User: The target is the DnaA N-terminal domain-containing protein from Calidifontibacillus erzurumensis. Every structure and binding outcome discussed here is computed, not measured at the bench. Residues are counted straight along each chain.
Target sequence: MEKTNAKKAGTCVLYSIQKGAIDSKELQQLWTKVQNHLENQLSKQSYETWVKPTELLEINHFKRETIIAVPNEFAQDWLQSRYTKIFKEALYNVTNCCFRVIFVERKEAES
Starting antibody Fv, the first running best: VH: EVQLVQSGAEVKKPGESLKISCKGSGYTSTRQVTGWVRQMPGKGLEWMGIIYLGNGDARYSPSFQGQVTISADKSISTAYLQWSSLKASDTAMYYCAREELKPEDQQFWGQGTLVTVSS VL: DIQMTQSPSSLSASVGDRVTITCRASQSIFDLLNWYQQKPGKAPKLLIYAAKKLASGVPSRFSGSGSGTDFTLTISSLQPEDFATYYCQQEVGLPPTFGQGTKVEVK

In silico complex, binder last:
Amino acid sequence: MEKTNAKKAGTCVLYSIQKGAIDSKELQQLWTKVQNHLENQLSKQSYETWVKPTELLEINHFKRETIIAVPNEFAQDWLQSRYTKIFKEALYNVTNCCFRVIFVERKEAES
Amino acid sequence: EVQLVQSGAEVKKPGESLKISCKGSGYTSTRQVTGWVRQMPGKGLEWMGIIYLGNGDARYSPSFQGQVTISADKSISTAYLQWSSLKASDTAMYYCAREELKPEDQQFWGQGTLVTVSS
Amino acid sequence: DIQMTQSPSSLSASVGDRVTITCRASQSIFDLLNWYQQKPGKAPKLLIYAAKKLASGVPSRFSGSGSGTDFTLTISSLQPEDFATYYCQQEVGLPPTFGQGTKVEVK
């Protein structure tokens, strides 16, 4: 597996992402790279408010989709309105592939 | 047509409380944000904070954190800006601005509320 | 905070002039930059959003350009109703800060 080859081929970083059933550690490692990219481009406050709380739930190369968990409905709407392009560009930088970004509210706090 | 109507001008003394309002009319969803903007006499625009109507989540500029309270009543499509103890330096025009966070790139502004605080 | 610096602070112009106002951000704000017009005693009016997109009902003589840190509002042929103060605003960060304003006055 060679990370450097993903940058040269004009092709997605396919090895880990394509399987769709990658383990949660690999998803977390990918998302950390995306978040680090955004941390370098945003103010600390913006990063901590809008990016740091996010989690990558699913990445699907064939559908060109990512599903990103956010803490509440406000974050969902705000990121959809303001940050869709920003997240798409960060994903492209890390994976060399264009994805739709889908923000979903994390429901774990409903009890 | 969506319109925002703010409560009327206020003349107050230092130490008094105040709550001003920004009411939307027309068909609106709760998936929207309302921001409050201060303009001191002869000065520029300052963002104070924003509230999401759907769940009442308010976020403040650091300069205004702890200085004002932003709240909403989604049942009447109204946002509020509130002081517990006014200061003379709170004398300003206060605007509300509302944006629906659907894929509609429209902003609506209230007419402004002039707040005068003098002893 | 992301600092927004407008230039010039004021300018004098005649009807028909081409007017250019610049706005510089202290760090990249991508294309999340708005331009507003404000006349005395009135609420601000959105002119341009996403750096380049014209808001509904805004005349085509207004245009925006730029990305990253450097942005420009252009009025191609100034009209009598365009004498006003203009503000830029970034929407990347909290707070979504405004520039200090540029007053366009009759010459």
């Amino acid at each position: 597996m060679e990370k450097t080859n993903a940058k040269k081929a004009g092709t997605c970083v396919l090895y880990s992402i394509q399987k769709g059933a990658i383990d949660s550690k690999e998803l977390q490692q990918l998302w950390t790279k995306v978040q680090n990219h955004l941390e370098n481009q945003l103010s600390k406050q913006s990063y901590e408010t809008w990016v740091k709380p996010t989690e990558l739930l699913e990445i699907n190369h064939f559908k060109r989709e990512t599903i990103i968990a956010v803490p509440n409905e406000f974050a969902q709407d705000w990121l959809q309105s303001r940050y869709t392009k920003i997240f798409k560009e960060a994903l492209y930088n890390v994976t060399n592939c264009c994805f739709r970004v889908i923000f979903v509210e994390r429901k774990e706090a409903e009890s | 047509e969506v319109q925002l109507v703010q409560s009327g001008a206020e003349v107050k003394k230092p130490g008094e409380s105040l709550k001003i309002s920004c009411k939307g009319s027309g068909y609106t969803s709760t998936r929207q944000v309302t921001g409050w903007v201060r303009q001191m006499p002869g000065k520029g625009l300052e963002w104070m904070g924003i509230i999401y109507l759907g769940n009442g989540d308010a976020r403040y500029s650091p300069s205004f954190q702890g200085q004002v309270t932003i709240s909403a009543d989604k049942s009447i499509s109204t946002a509020y800006l509130q002081w517990s103890s006014l200061k003379a330096s709170d004398t300003a025009m206060y605007y509300c601005a509302r944006e629906e966070l659907k894929p509609e790139d429209q902003q609506f502004w209230g007419q402004g509320t002039l707040v005068t605080v003098s002893s | 905070d992301i600092q927004m610096t407008q230039s010039p602070s004021s300018l004098s112009a005649s009807v028909g002039d081409r007017v250019t106002i610049t706005c510089r951000a202290s760090q990249s704000i991508f294309d999340l930059l708005n331009w507003y017009q404000q006349k005395p005693g009135k609420a601000p009016k959105l002119l341009i959003y996403a750096a380049k997109k014209l808001a509904s009902g805004v005349p085509s003589r207004f245009s925006g350009s730029g990305s990253g840190t450097d942005f420009t509002l252009t009025i191609s042929s100034l009209q009598p109703e365009d004498f006003a103060t203009y503000y830029c605003q970034q929407e990347v960060g909290l707070p979504p800060t405004f520039g200090q304003g540029t007053k366009v006055e009759v010459k």

User: Is the effect of V to F at position 33 of VH, together with G to D at position 93 of VL, on affinity positive, negative, or null?

Expert: Null, by prediction; the running best stays as it was. V33 in CDR-H1 lies against target F74 and W78, and F33 keeps both while adding D77. In CDR-L3, G93 has only slight contact with S46, whereas D93 hydrogen-bonds to S43 and S46. Elsewhere VH R31 loses its packing on D77 and VL Q27 its packing on S43. A fair inference is that these gains and losses roughly cancel.

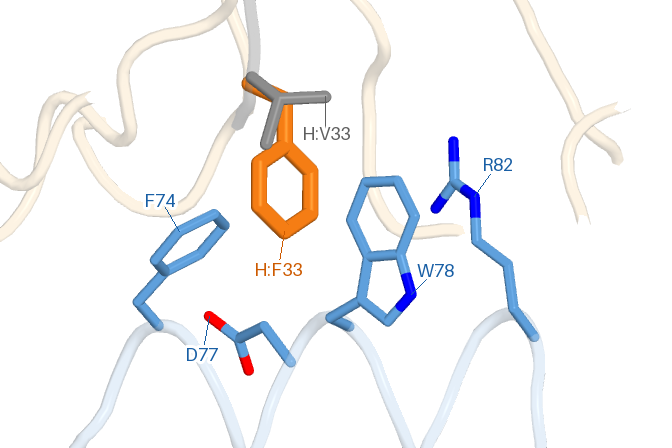
V to F at position 33 of VH, near target F74, D77, W78 and R82; old side chain gray, new one orange, target residues blue. Dashes in these pictures mark polar contacts in a single prediction; the text goes by what most predictions agree on, which may be fewer bonds.

User: If V to I at position 33 and Y to P at position 52, both in VH, were made, would you call the result a stronger or weaker binder?

Expert: Far weaker, as modelled, so neither edit is kept. In the running best, Y52 of CDR-H2 hydrogen-bonds to target E73 and D77 and lies against F74 too. The variant has no reliable predicted placement, so its new contacts can't be read. Proline has neither a hydroxyl nor an aromatic ring, which probably matters here, but the two edits can't be separated.

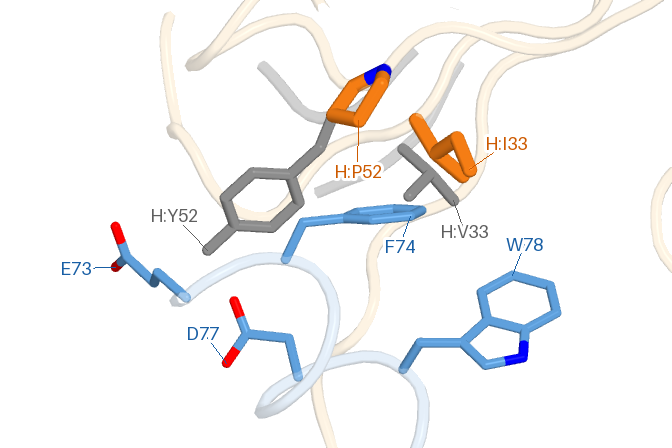
V to I at position 33 and Y to P at position 52 of VH, near target E73, F74, D77 and W78.

User: I would be grateful to learn whether the variant with R to L at position 31 of VH, and E to W at position 91 and L to S at position 94 of VL, is expected to keep, gain or lose binding to the target.

Expert: Likely to lose binding, and by a wide margin; the running best is unchanged. R31 forms salt bridges with target E73 and D77, E91 forms one with R82, and L94 rests on W50. Neither leucine at 31 nor tryptophan at 91 carries a charge, so the lost pairings are a likely cause. The model gives no trustworthy pose for the variant, and the share of each edit is unknown.

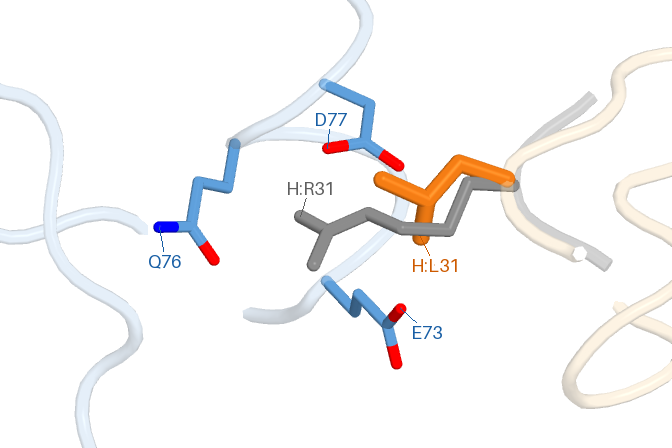
R to L at position 31 of VH, near target E73, Q76 and D77, with the variant laid onto the earlier design's pose.

User: If you can, please tell me: with Y to V at position 52 of VH and L to P at position 94 of VL, does the binder become less sticky toward the target?

Expert: Yes, far less sticky, according to the prediction, and both edits are dropped. Y52 is the residue that reaches target E73, F74 and D77; L94 in CDR-L3 covers W50. Valine can't make a side-chain hydrogen bond, a plausible part of the loss. The predicted complex is too uncertain to show what replaces the old contacts, or which edit costs more.

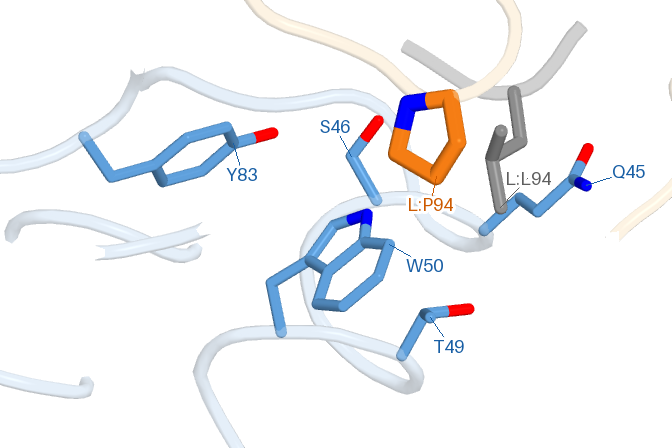
L to P at position 94 of VL, near target Q45, S46, T49, W50 and Y83.

User: In terms of binding, is the variant with Y to F at position 52, N to S at position 55 and D to W at position 57, all in VH, an improvement or a regression over the running best?

Expert: A regression, and a large one in the predictions; the running best stands. All three sit in CDR-H2. Y52 bonds to target E73 and D77, D57 touches F74, and N55 only grazes N72 and F74. Phenylalanine keeps tyrosine's ring but not its hydroxyl, so the missing hydrogen bonds may contribute. With three edits and no dependable pose, that remains a guess.

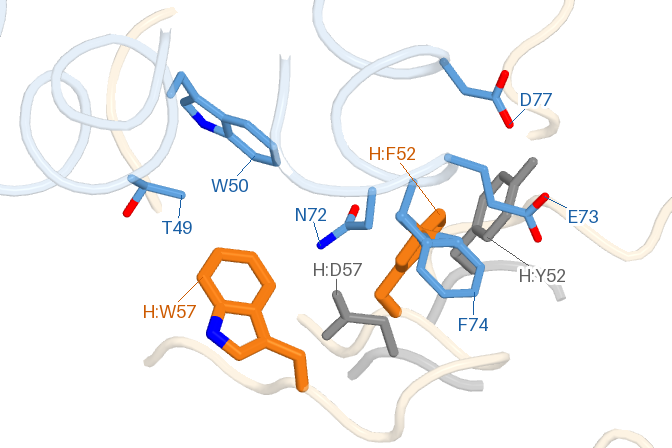
Y to F at position 52 and D to W at position 57 of VH, near target T49, W50, N72, E73, F74 and D77.

User: Is the effect of E to P at position 104 of VH, with V to I at position 92 and L to I at position 94 of VL, on affinity positive, negative, or null?

Expert: Positive, by prediction, and all three edits carry forward into a new running best. V92 holds target Y83 through a backbone hydrogen bond. I92 keeps that bond and also packs against L42, Y83 and I86, while I94 still rests on W50. The larger side chain at 92 probably helps by covering more greasy surface. Position 104, in CDR-H3, has no lasting target contact before or after, so its part is unexplained.

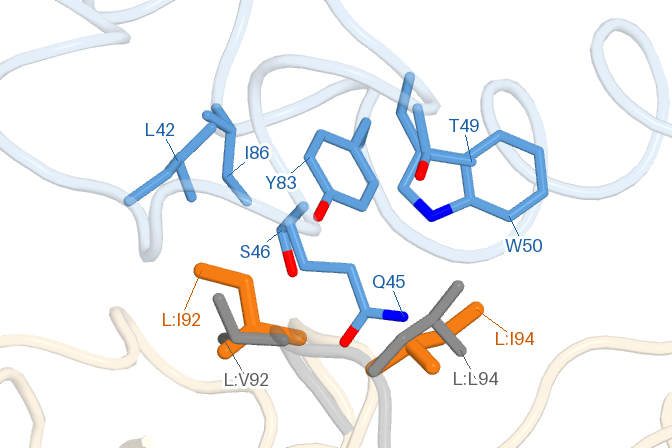
V to I at position 92 and L to I at position 94 of VL, near target L42, Q45, S46, T49, W50, Y83 and I86.

User: If Q to F at position 107 of VH and G to S at position 93 of VL were made, would you call the result a stronger or weaker binder?

Expert: Weaker, the model suggests, so the running best is kept. Position 107, late in CDR-H3, doesn't hold the target with either residue, and S93 meets target S46 as lightly as G93 does. What disappears is the packing of VH V33 and L101 on W78. The contacts don't show why edits at these two sites would cause that.

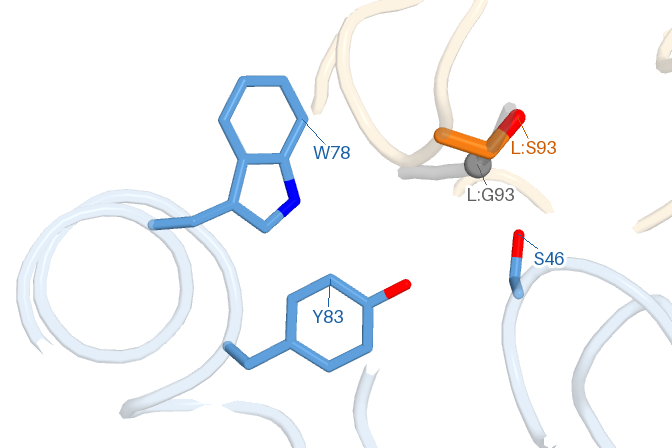
G to S at position 93 of VL, near target S46, W78 and Y83.

User: I would be grateful to learn whether the variant with R to K at position 31 and I to F at position 50 of VH, plus P to L at position 95 of VL, is expected to keep, gain or lose binding to the target.

Expert: Likely to lose binding, so none of these is adopted. K31 still forms salt bridges with target E73 and D77, but no longer packs on E73. F50, in CDR-H2, adds F74 to the W78 contact I50 already has, and position 95 has no firm contact either way. Meanwhile V33 loses W78. Keeping the positive charge at 31 evidently isn't enough to rescue this combination, though the contacts don't single out a culprit.

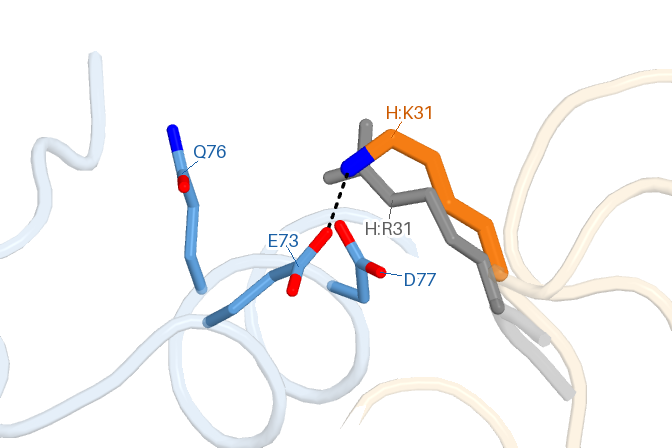
R to K at position 31 of VH, near target E73, Q76 and D77.

User: If you can, please tell me: with R to L at position 31, Y to N at position 52 and D to R at position 57, all in VH, does the binder become less sticky toward the target?

Expert: Yes, much less sticky in the predictions; the running best doesn't change. R31 and Y52 both engage target E73 and D77, and D57 touches F74. Leucine gives up the charge that pairs with those acids, a likely contributor. Asparagine is polar but lacks tyrosine's ring. No confident arrangement emerges, so the three effects can't be told apart.

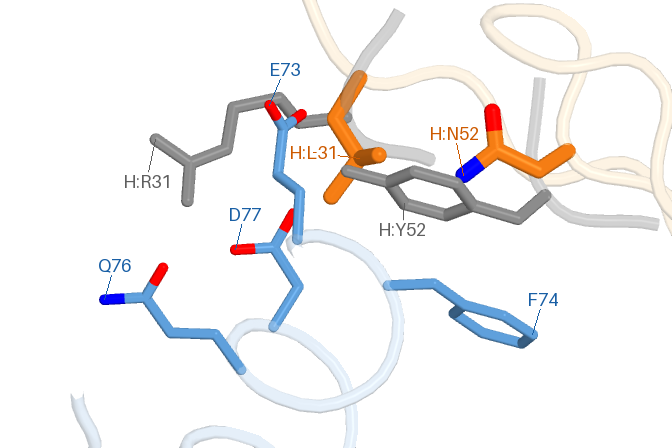
R to L at position 31 and Y to N at position 52 of VH, near target E73, F74, Q76 and D77, with the variant laid onto the earlier design's pose.

User: In terms of binding, is the variant with R to Y at position 31 of VH, and S to G at position 28 and I to V at position 94 of VL, an improvement or a regression over the running best?

Expert: A regression, predicted to be severe, and all three edits are set aside. R31 has its salt bridge with target D77, I94 rests on W50, and S28 in CDR-L1 only brushes Q41. Tyrosine is aromatic but uncharged, so losing the salt bridge is a reasonable suspect. The variant's pose is unreliable, and the other two edits may matter as well.

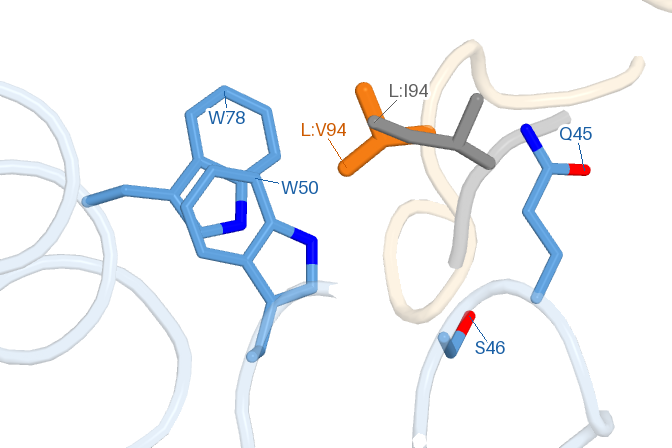
I to V at position 94 of VL, near target Q45, S46, W50 and W78.

User: Is the effect of I to L at position 92 and G to L at position 93, both in VL, on affinity positive, negative, or null?

Expert: Negative, by prediction, so I92 and G93 remain. L92 keeps its backbone hydrogen bond to target Y83 and its packing on L42, but loses I86. L93 leans on S43. Elsewhere, the backbone bond from VL E91 to R82 and the packing of VH R31 on D77 are gone. Part of the cost may be that a greasy side chain at 93 suits the neighboring serines poorly.

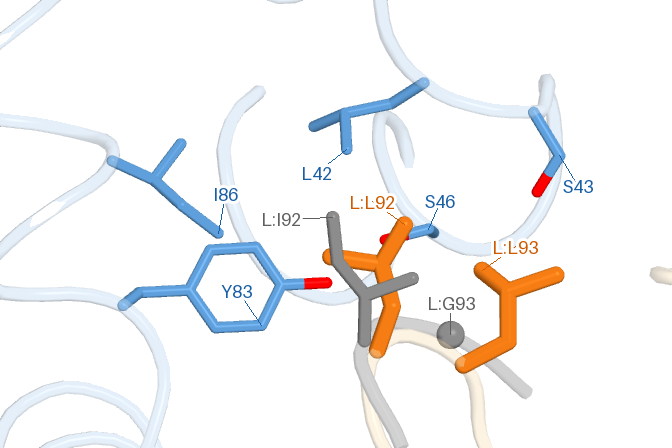
I to L at position 92 and G to L at position 93 of VL, near target L42, S43, S46, Y83 and I86.

User: If V to I at position 33 and N to Q at position 55 of VH, and I to F at position 94 of VL, were made, would you call the result a stronger or weaker binder?

Expert: Weaker, as computed, and the running best holds. Q55 gains packing on target E73 and a hydrogen bond to the backbone of F74. Yet I33 keeps F74 and loses W78, and F94 trades W50 for W78 and a backbone bond to S46. VH L101 also leaves W78. The bulkier ring at 94 may not fit beside W50, but the edits aren't tested apart.

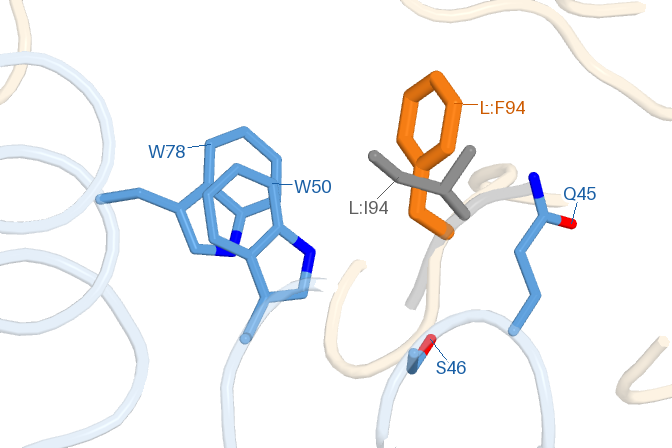
I to F at position 94 of VL, near target Q45, S46, W50 and W78.

User: I would be grateful to learn whether the variant with G to D at position 93 and P to L at position 96, both in VL, is expected to keep, gain or lose binding to the target.

Expert: Likely to gain binding; both edits join the running best. D93 hydrogen-bonds to target S43 and S46 and packs on L42 and S43, where G93 offers almost nothing. L96 newly packs on W78, which P96 doesn't reach. The gains come despite VH V33 losing W78 and Y52 losing its bond to E73. A polar side chain beside serines and a greasy one on tryptophan are both sensible matches, though their shares are unknown.

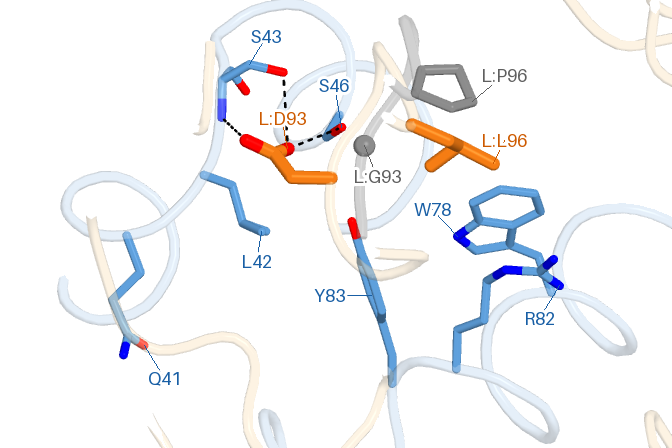
G to D at position 93 and P to L at position 96 of VL, near target Q41, L42, S43, S46, W78, R82 and Y83.

User: If you can, please tell me: with V to F at position 33 and G to S at position 54 of VH, and E to V at position 91 of VL, does the binder become less sticky toward the target?

Expert: No, it is predicted to become stickier, and all three edits carry forward. F33 packs on target F74, D77 and W78, where V33 now has only F74. S54 gains a hydrogen bond to E73. V91 gives up E91's salt bridge with R82 but keeps the backbone bond to it. The larger aromatic at 33 probably helps cover the target's rings; the loss at 91 is evidently tolerable in this company.

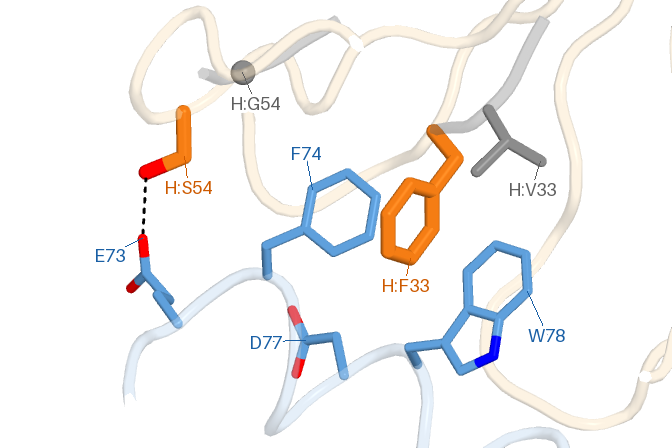
V to F at position 33 and G to S at position 54 of VH, near target E73, F74, D77 and W78.

User: In terms of binding, is the variant with F to L at position 33 of VH, and I to L at position 94 and L to H at position 96 of VL, an improvement or a regression over the running best?

Expert: A regression, by prediction, so F33, I94 and L96 stay. L33 loses target D77 but keeps F74 and W78, H96 still packs on W78, and L94 swaps W78 for Q45. The whole pose shifts, and VH S54 loses its bond to E73. Leucine's lack of an aromatic ring at 33 may contribute, but the shift blurs any single cause.

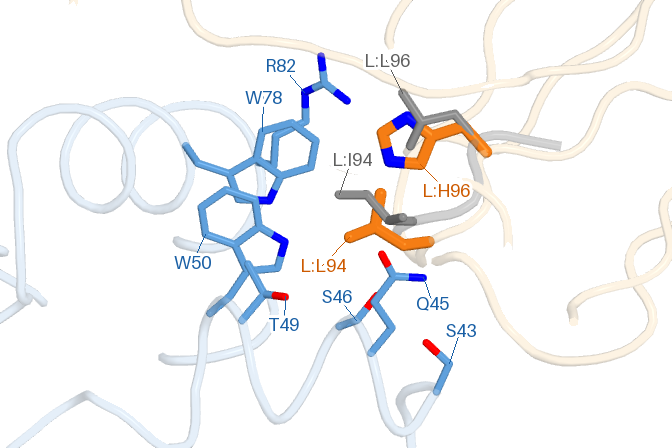
I to L at position 94 and L to H at position 96 of VL, near target S43, Q45, S46, T49, W50, W78 and R82, with the old binder laid onto the new pose.

User: Which design is the overall best, and how does it compare with the start?

Expert: It is the one with F33, S54 and P104 in VH and V91, I92, D93, I94 and L96 in VL, predicted to bind far better than the start.
Final design: VH: EVQLVQSGAEVKKPGESLKISCKGSGYTSTRQFTGWVRQMPGKGLEWMGIIYLSNGDARYSPSFQGQVTISADKSISTAYLQWSSLKASDTAMYYCAREELKPPDQQFWGQGTLVTVSS VL: DIQMTQSPSSLSASVGDRVTITCRASQSIFDLLNWYQQKPGKAPKLLIYAAKKLASGVPSRFSGSGSGTDFTLTISSLQPEDFATYYCQQVIDIPLTFGQGTKVEVK

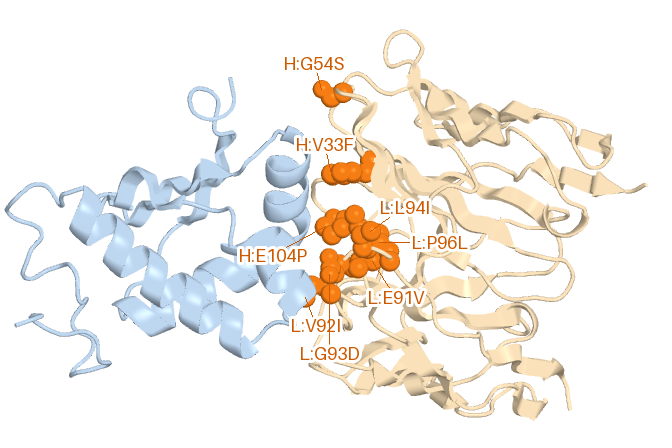
The whole final complex, target pale blue and binder pale orange, with the side chains that differ from the start as orange spheres.

User: What, then, does this target want from a binder?

Expert: The predictions favor a VH that meets the acidic and aromatic patch of E73, F74, D77 and W78. Keep R31 for its salt bridges: leucine and tyrosine there accompany large losses, and even lysine sits in a weaker variant. Keep Y52, since proline, valine, phenylalanine and asparagine all appear in far weaker designs, always alongside other edits. At 33, phenylalanine looks best, neutral in one combination and favorable in another, while isoleucine and leucine appear only in weaker ones. S54 adds a polar contact with E73.

In VL, position 92 favors isoleucine against L42, Y83 and I86, and 94 favors isoleucine near W50 and W78; serine, proline, valine, phenylalanine and leucine at 94 all come with losses. Position 93 suits aspartate beside S43 and S46, better than leucine or serine as far as the mixed edits show. L96 gives W78 a greasy partner. At 91, valine is tolerated but tryptophan sits in a far weaker variant. Above all, avoid removing the charge at 31 or the tyrosine at 52, and treat each lesson as provisional, because no edit is ever tested alone.